The target is a K Homology domain-containing protein from Emiliania huxleyi.

Target sequence: PRVLKLLFPHNSCGVVMGRGGEFIRQLITATGASVRISQPSEMIVATQERVVTISGNVAAVDAAQDAIFQRM

Starting minibinder: MSEVEEVLEEIEKKSKNEKVKEGIESFLRNYRRGRRPTVYVDELDAFLRLVYDGKKVIIDFTLYAADGSGKILDVIRRELPAQ

Structure prediction before any mutation:
């Protein structure tokens, strides 16, 4: 298993969530990866970044990160 | 091999933490595809932050003693133009 942490600007986390959380739910289902976004209360204040944690096997993690960046 | 890749290879040689290796692999996967990743690893024995912002790569790596003391064994900090 692999755990990957990415940082995204707080203002960009809507891309990972999608409308009503639709993208992140579809992403989890399609890839088999676990994908979580830190709460706004837990963001890195100095940089205004939130942590996106992706875990699963290598293929799942690779597919999930690819899908996230392709939406950007 | 680019200077970014050379520095990241040095970091992989210094750290035995698999999350550092995995973070570097993820960063390079996205960097080579023209994406702008920020990868973060914060472990007892290592800290790594890798940023590509479209113009430069920021590499911030600290190696700690594995005993949890917070003793710093090595630091690699670089800001490199993207190539």
């Amino acid at each position: 298993p692999r755990v990957l942490k990415l940082l995204f600007p707080h203002n960009s986390c809507g891309v990972v969530m999608g409308r009503g959380g639709e993208f992140i739910r579809q992403l989890i289902t399609a890839t088999g990866a676990s994908v979580r976004i830190s709460q706004p209360s837990e963001m890195i204040v100095a940089t205004q970044e939130r942590v996106v944690t992706i875990s699963g096997n290598v293929a799942a993690v690779d597919a999930a990160q690819d899908a996230i960046f392709q939406r950007m | 091999m680019s200077e970014v890749e050379e520095v990241l290879e040095e970091i992989e040689k210094k750290s035995k933490n698999e999350k550092v290796k995995e973070g570097i692999e993820s960063f390079l996967r996205n960097y080579r595809r023209g994406r702008r990743p920020t990868v973060y690893v914060d472990e007892l024995d290592a800290f790594l932050r890798l940023v590509y912002d479209g113009k430069k790569v920021i590499i911030d790596f600290t190696l700690y003693a594995a005993d949890g003391s917070g003793k710093i064994l090595d630091v690699i900090r670089r800001e490199l133009p993207a190539q």

All structures and binding effects described here come from computation rather than measurement.

## Trial 1: Position 19

The binder receives aspartate in place of Lys19, a second-helix residue resting against the target's Val3. With this change applied, predicted binding is sharply reduced. Asp19 only grazes Val3, and other helix contacts with the target's Arg2, Leu4 and Asp62 are lost despite gains elsewhere, suggesting that the helix sits less well.

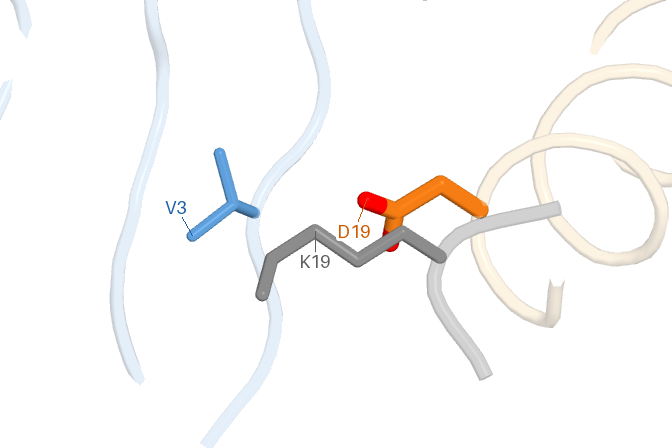
Aspartate (orange) in place of Lys19 (gray), beside the target's Val3 (blue). The close-ups each come from a single predicted structure, whose polar contacts are dashed; the text counts only contacts that most of the models share.

## Trial 2: Position 36

Leucine is tried in place of Arg36, a binder loop residue that brushes the target's Phe69. Predicted affinity goes down steeply. The variant cannot be placed reliably, and so slight an original contact does not explain the loss.

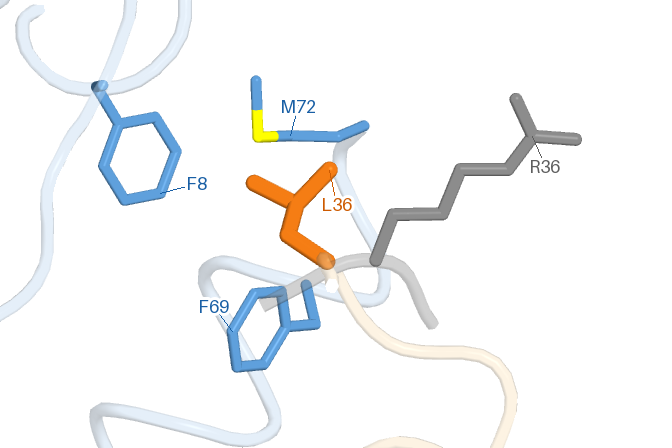
Leucine in place of Arg36, with the target's Phe8, Phe69 and Met72.

## Trial 3: Positions 19, 30, 37 and 38

The binder takes tryptophan in place of Lys19, methionine in place of Asn30, valine in place of Pro37 and tyrosine in place of Thr38. On the target, Lys19 meets Val3, Asn30 meets Gln65 and Phe69, Pro37 grazes Phe69, and Thr38 pairs with Leu7. In the model, these changes badly hurt binding. No dependable complex emerges, and no single change can be blamed.

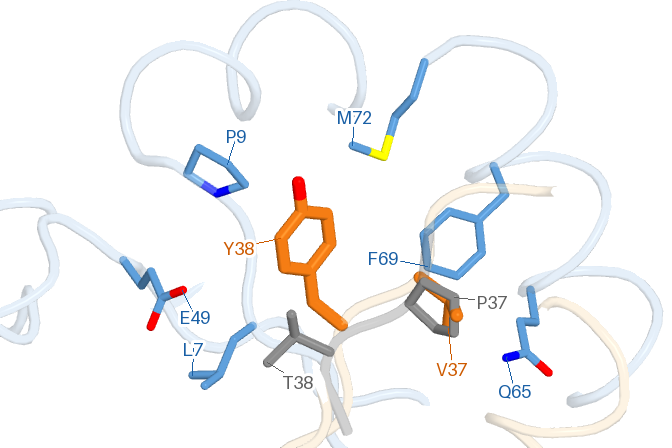
Tyrosine in place of Thr38 and valine in place of Pro37, near the target's Leu7 and Phe69.

## Trial 4: Position 36

Histidine stands in place of the binder's Arg36, at the fringe of the target's Phe69. Set against the starting design, computed affinity comes out far behind, with no clear binding mode. Since leucine also fails, the loop may depend on arginine's charge or length.

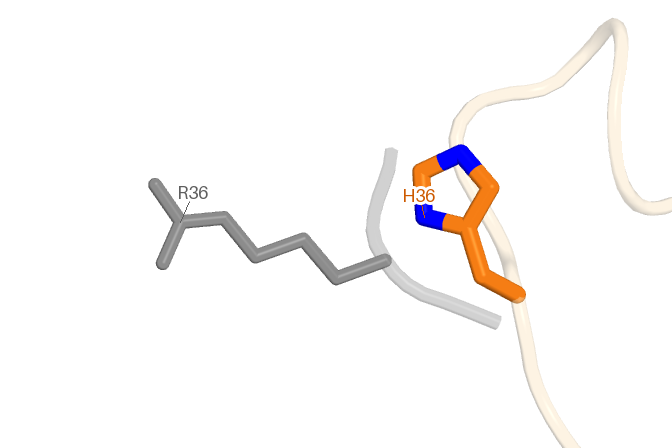
Histidine in place of Arg36, overlaid on the earlier design's pose.

## Trial 5: Position 44

Aspartate goes in place of Leu44, a binder loop residue without steady target contact. Once this change is made, the predicted interaction is strengthened, and the variant becomes the working design. Asp44 has no steady partner either, so the benefit is probably indirect. The binder's Thr38 and Arg49 gain contacts with the target's Leu7, and Tyr40 reaches the target's Val51, although some helix salt bridges lapse.

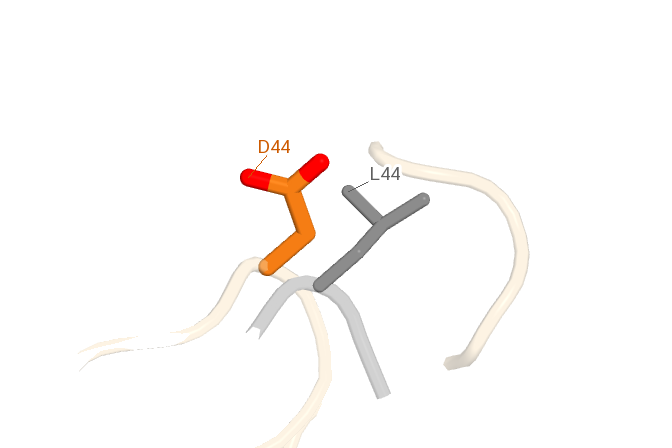
Aspartate in place of Leu44, with no target residue close enough to draw.

## Trial 6: Positions 22, 26, 38 and 40

The binder receives aspartate in place of Glu22, proline in place of Ser26, arginine in place of Thr38 and histidine in place of Tyr40. The first two original residues engage the target's Arg2 and Gln65, while the others, in the first strand, lie along its Lys5 and Leu7. The variant's predicted affinity is much lower than the working design's. Its placement is uncertain; proline may disrupt the helix, but that effect is not isolated.

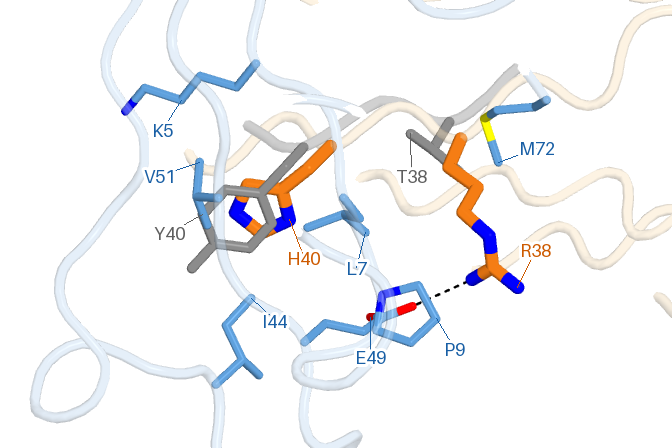
Arginine in place of Thr38 and histidine in place of Tyr40, near the target's Lys5 and Leu7.

## Trial 7: Position 30

Glutamate is tried in place of the binder's Asn30, which hydrogen-bonds to the target's Gln65 and leans on Phe69. With this change applied, binding is expected to be greatly reduced. No reliable complex results, perhaps because the nearby Asp66 of the target repels the new charge.

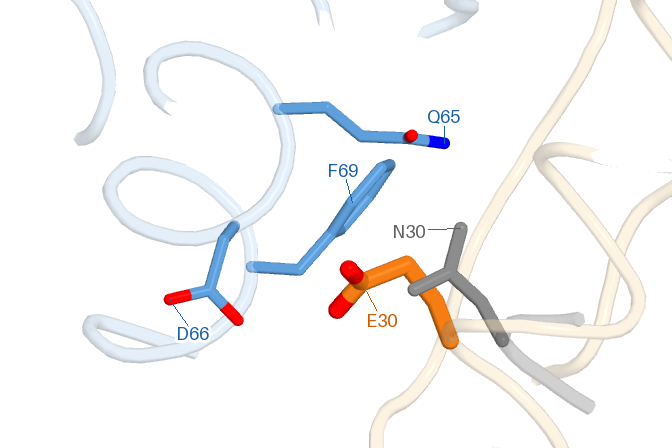
Glutamate in place of Asn30, with the target's Gln65, Asp66 and Phe69.

## Trial 8: Positions 22, 36, 40 and 49

The binder takes serine in place of Glu22, tryptophan in place of both Arg36 and Tyr40, and lysine in place of Arg49. The old residues span the target's Arg2, Phe69 and the surface around Leu7, where Arg49 forms a salt bridge with the target's Glu49. Predicted affinity falls sharply. Without a trustworthy structure, the cause stays unresolved.

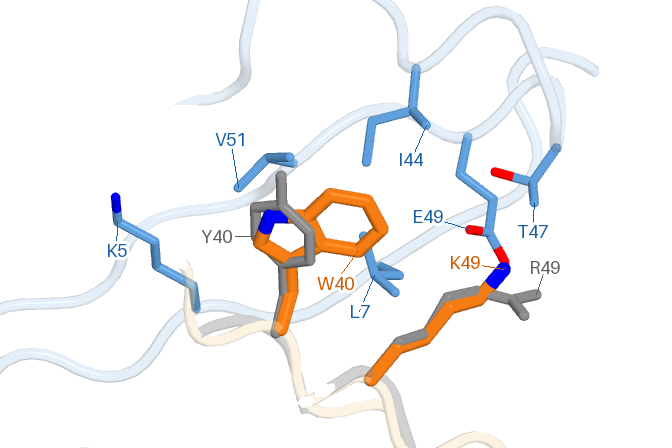
Tryptophan in place of Tyr40 and lysine in place of Arg49, overlaid on the earlier pose near the target's Leu7 and Glu49.

## Trial 9: Position 51

Alanine stands in place of the binder's Val51, a second-strand residue skimming the target's Leu7 and Glu49. The change severely hurts computed binding. No settled arrangement is found; possibly valine's branched side chain supports the binder's own sheet.

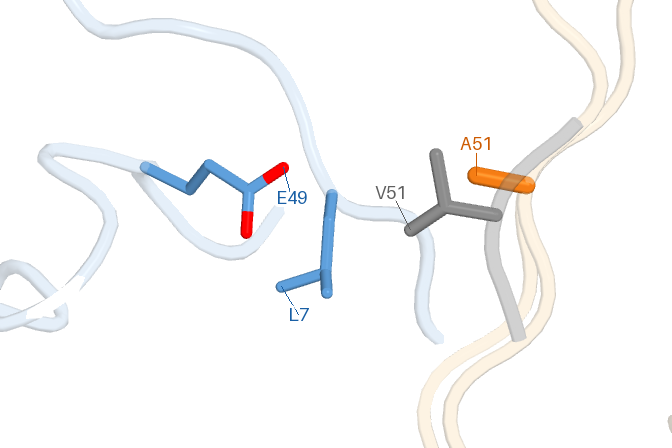
Alanine in place of Val51, with the target's Leu7 and Glu49.

## Trial 10: Position 26

Asparagine goes in place of Ser26, which hydrogen-bonds from the binder's helix to the target's Gln65. Predicted affinity comes out ahead of the working design's, and the change is kept. Asn26 retains that bond and also reaches the target's Leu4. This added packing may outweigh the loss of the binder's Arg29 salt bridge and Asn30 hydrogen bond.

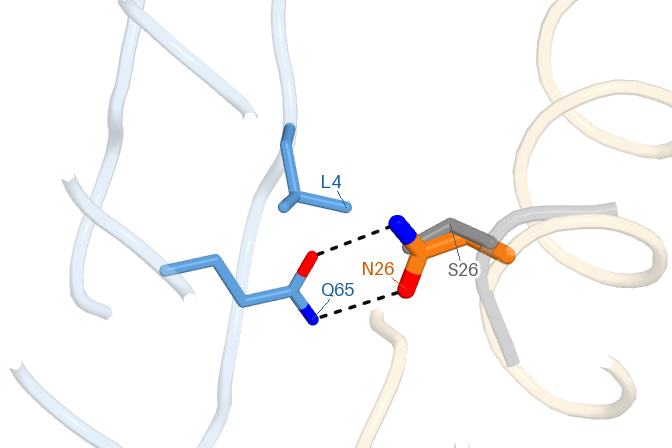
Asparagine in place of Ser26, with the target's Leu4 and Gln65.

## Trial 11: Position 37

Asparagine is tried in place of Pro37, a binder loop residue lightly touching the target's Phe69. Once this change is made, the modelled interaction is badly undermined. The binder has no dependable placement, perhaps because proline's rigidity shapes the approach to the first strand.

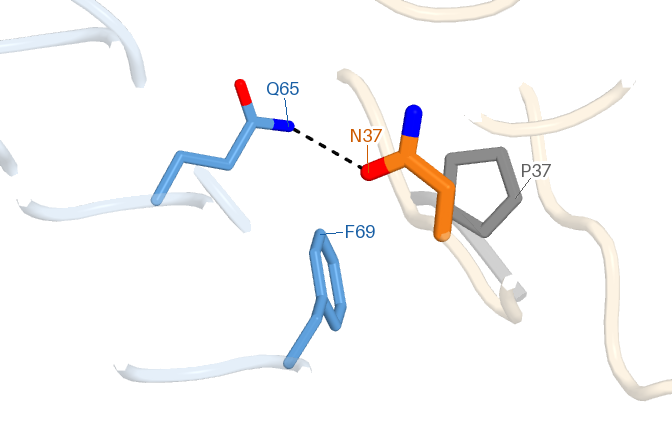
Asparagine in place of Pro37, with the target's Gln65 and Phe69.

## Trial 12: Positions 26, 36, 37 and 38

The binder receives serine in place of Asn26, isoleucine in place of both Arg36 and Pro37, and valine in place of Thr38. On the target, Asn26 meets Leu4 and Gln65, the loop pair brushes Phe69, and Thr38 hydrogen-bonds to Leu7's backbone. Computed affinity is far lower than the working design's, and the geometry is uncertain. An altered loop or the missing threonine hydroxyl could contribute.

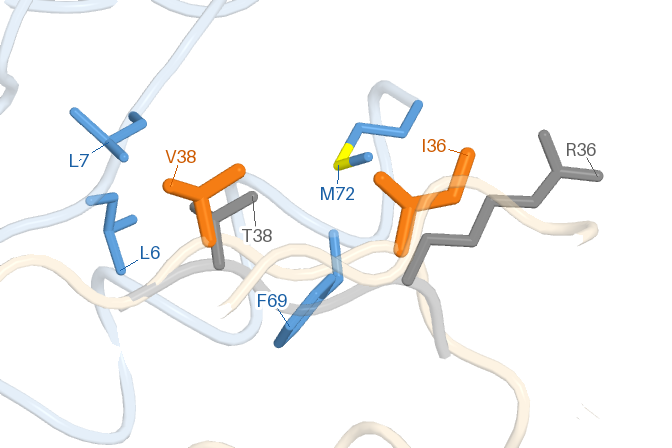
Valine in place of Thr38 and isoleucine in place of Arg36, overlaid on the earlier pose near the target's Leu7 and Phe69.

## Trial 13: Position 22

Aspartate stands in place of the binder's Glu22, which now lacks steady target contact. With this change applied, predicted binding is roughly maintained, and the working design keeps glutamate. Asp22 merely grazes the target's Arg2, suggesting that neither acid contributes much here.

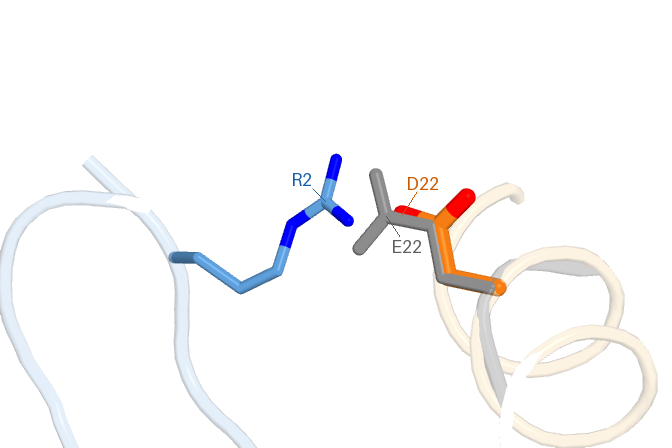
Aspartate in place of Glu22, with the target's Arg2.

## Trial 14: Positions 22, 26, 37 and 49

The binder takes aspartate in place of Glu22, tyrosine in place of Asn26, aspartate in place of Pro37 and asparagine in place of Arg49. Glu22 has no steady partner; the others touch target residues including Leu4, Phe69 and Glu49, respectively. Predicted affinity drops steeply, leaving no credible complex. Since Asp22 alone is tolerated, the cause probably lies among the other changes.

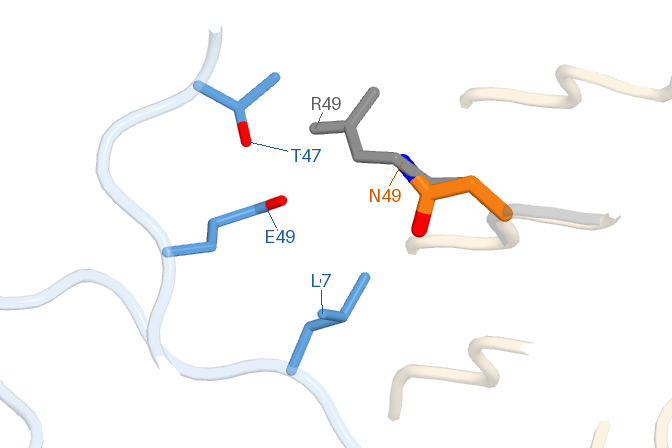
Asparagine in place of Arg49, overlaid on the earlier pose near the target's Leu7, Thr47 and Glu49.

## Trial 15: Positions 19, 22, 26 and 61

The binder receives aspartate in place of Lys19, phenylalanine in place of Glu22, lysine in place of Asn26 and tyrosine in place of third-strand Phe61. Of these, only Asn26 steadily touches the target, at Leu4 and Gln65. The combination helps predicted binding, and all four changes enter the working design.

Phe22 covers the target's Arg2, Val3, Leu4, Val58 and Val61, a largely nonpolar patch suited to an aromatic ring. Lys26 lies against the target's Leu4 and pairs with Asp62, while the binder's Arg29 regains salt bridges to Asp62 and Asp66. These contacts plausibly explain the gain, though no change is isolated. Tyr61 makes no steady contact, and Asp19, harmful in the starting design, just brushes the target's Val3.

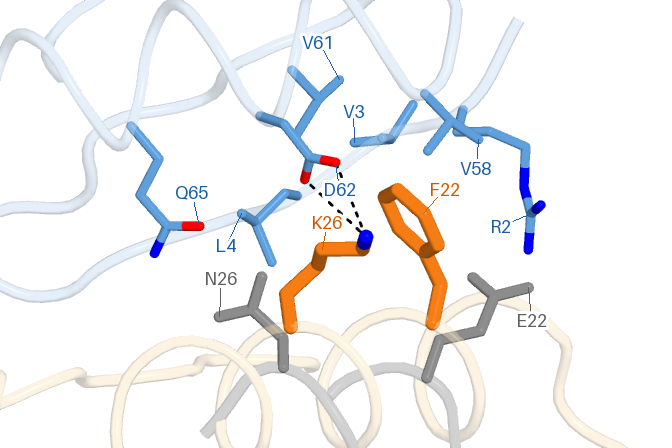
Lysine in place of Asn26 and phenylalanine in place of Glu22, near the target's Leu4, Val58, Val61 and Asp62.

## Trial 16: Positions 26, 30, 33 and 40

The binder takes arginine in place of Lys26, alanine in place of Asn30, and phenylalanine in place of both Arg33 and Tyr40. On the target, Lys26 and Arg33 pair with Asp62 and Asp66, Asn30 again bonds to Gln65, and Tyr40 covers Lys5, Leu7, Ile44 and Val51. Computed affinity comes out about even, so the working design stands. Arg26 keeps the salt bridge and Phe40 keeps tyrosine's contacts, suggesting that charge and ring are what matter. The polar contacts lost at positions 30 and 33 seem dispensable in this combination.

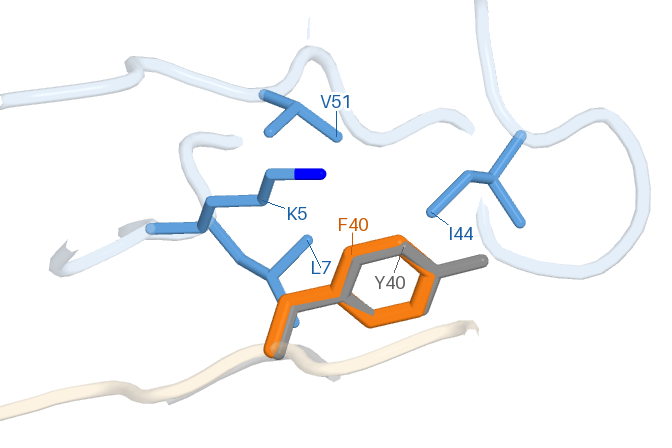
Phenylalanine in place of Tyr40, with the target's Lys5, Leu7, Ile44 and Val51.

## Trial 17: Positions 22, 26, 35 and 40

The binder receives tyrosine in place of Phe22, alanine in place of Lys26, lysine in place of Arg35 and methionine in place of Tyr40. The original rings cover nonpolar patches, while Lys26 and the loop's Arg35 pair with the target's Asp62 and Asp66. Once these changes are made, the predicted interaction is greatly weakened. Both salt bridges vanish, Tyr22 misses the target's Val3 and Val58, and Met40 misses its Ile44. New hydrogen bonds, including one from Lys35 to the target's Gln70, apparently cannot compensate.

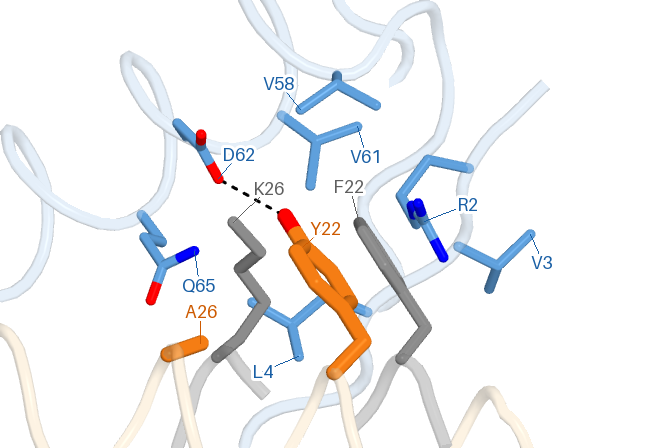
Tyrosine in place of Phe22 and alanine in place of Lys26, near the target's Leu4, Val61 and Asp62.

## Trial 18: Positions 19, 26, 35 and 40

The binder takes glutamate in place of Asp19, proline in place of Lys26, lysine in place of Arg35 and asparagine in place of Tyr40. The old residues respectively graze the target's Val3, pair with Asp62, pair with Asp66 and cover the Leu7 patch. Predicted affinity is much lower than the working design's. No reliable structure emerges, but a distorted helix and a lost ring are plausible causes.

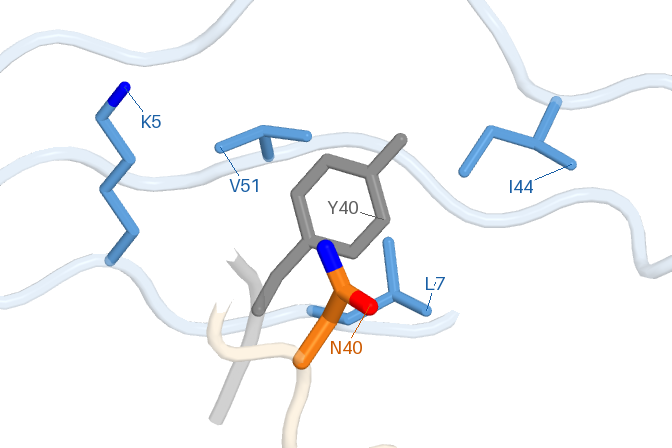
Asparagine in place of Tyr40, with the target's Lys5, Leu7, Ile44 and Val51.

## The resulting design

The best design is that of trial 15, predicted to bind far better than the start. It carries Asp19, Phe22, Lys26, Asp44 and Tyr61.

Final sequence: MSEVEEVLEEIEKKSKNEDVKFGIEKFLRNYRRGRRPTVYVDEDDAFLRLVYDGKKVIIDYTLYAADGSGKILDVIRRELPAQ

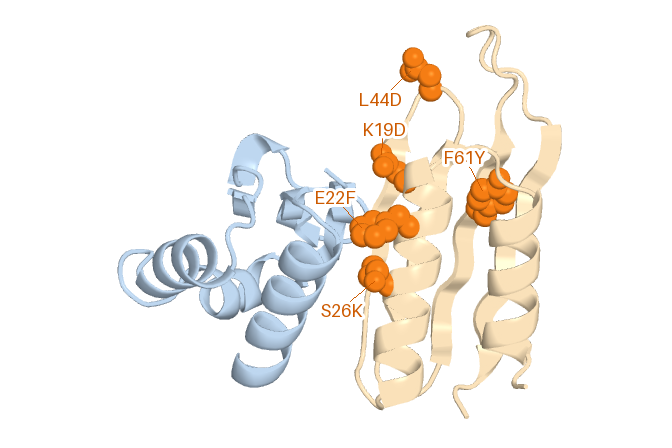
The final complex, with the target pale blue, the binder pale orange and changed side chains as orange spheres.

On the binder's helix, the predictions favor phenylalanine at 22 against the target's valine-rich patch, and positive side chains at 26 and 29, joined by the loop's Arg35, facing the target's Asp62 and Asp66. On the binder's strands, they favor threonine at 38 and tyrosine or phenylalanine at 40 along the target's Lys5 and Leu7, with arginine at 49 opposite the target's Glu49. Aspartate at binder position 44 appears to help indirectly.

The predictions argue against glutamate at binder position 30 and against replacing the binder's Arg36, Pro37 or Val51, however slight their target contacts. Proline at 26 and loss of the ring at 40 also look unfavorable, although that evidence comes only from combined changes.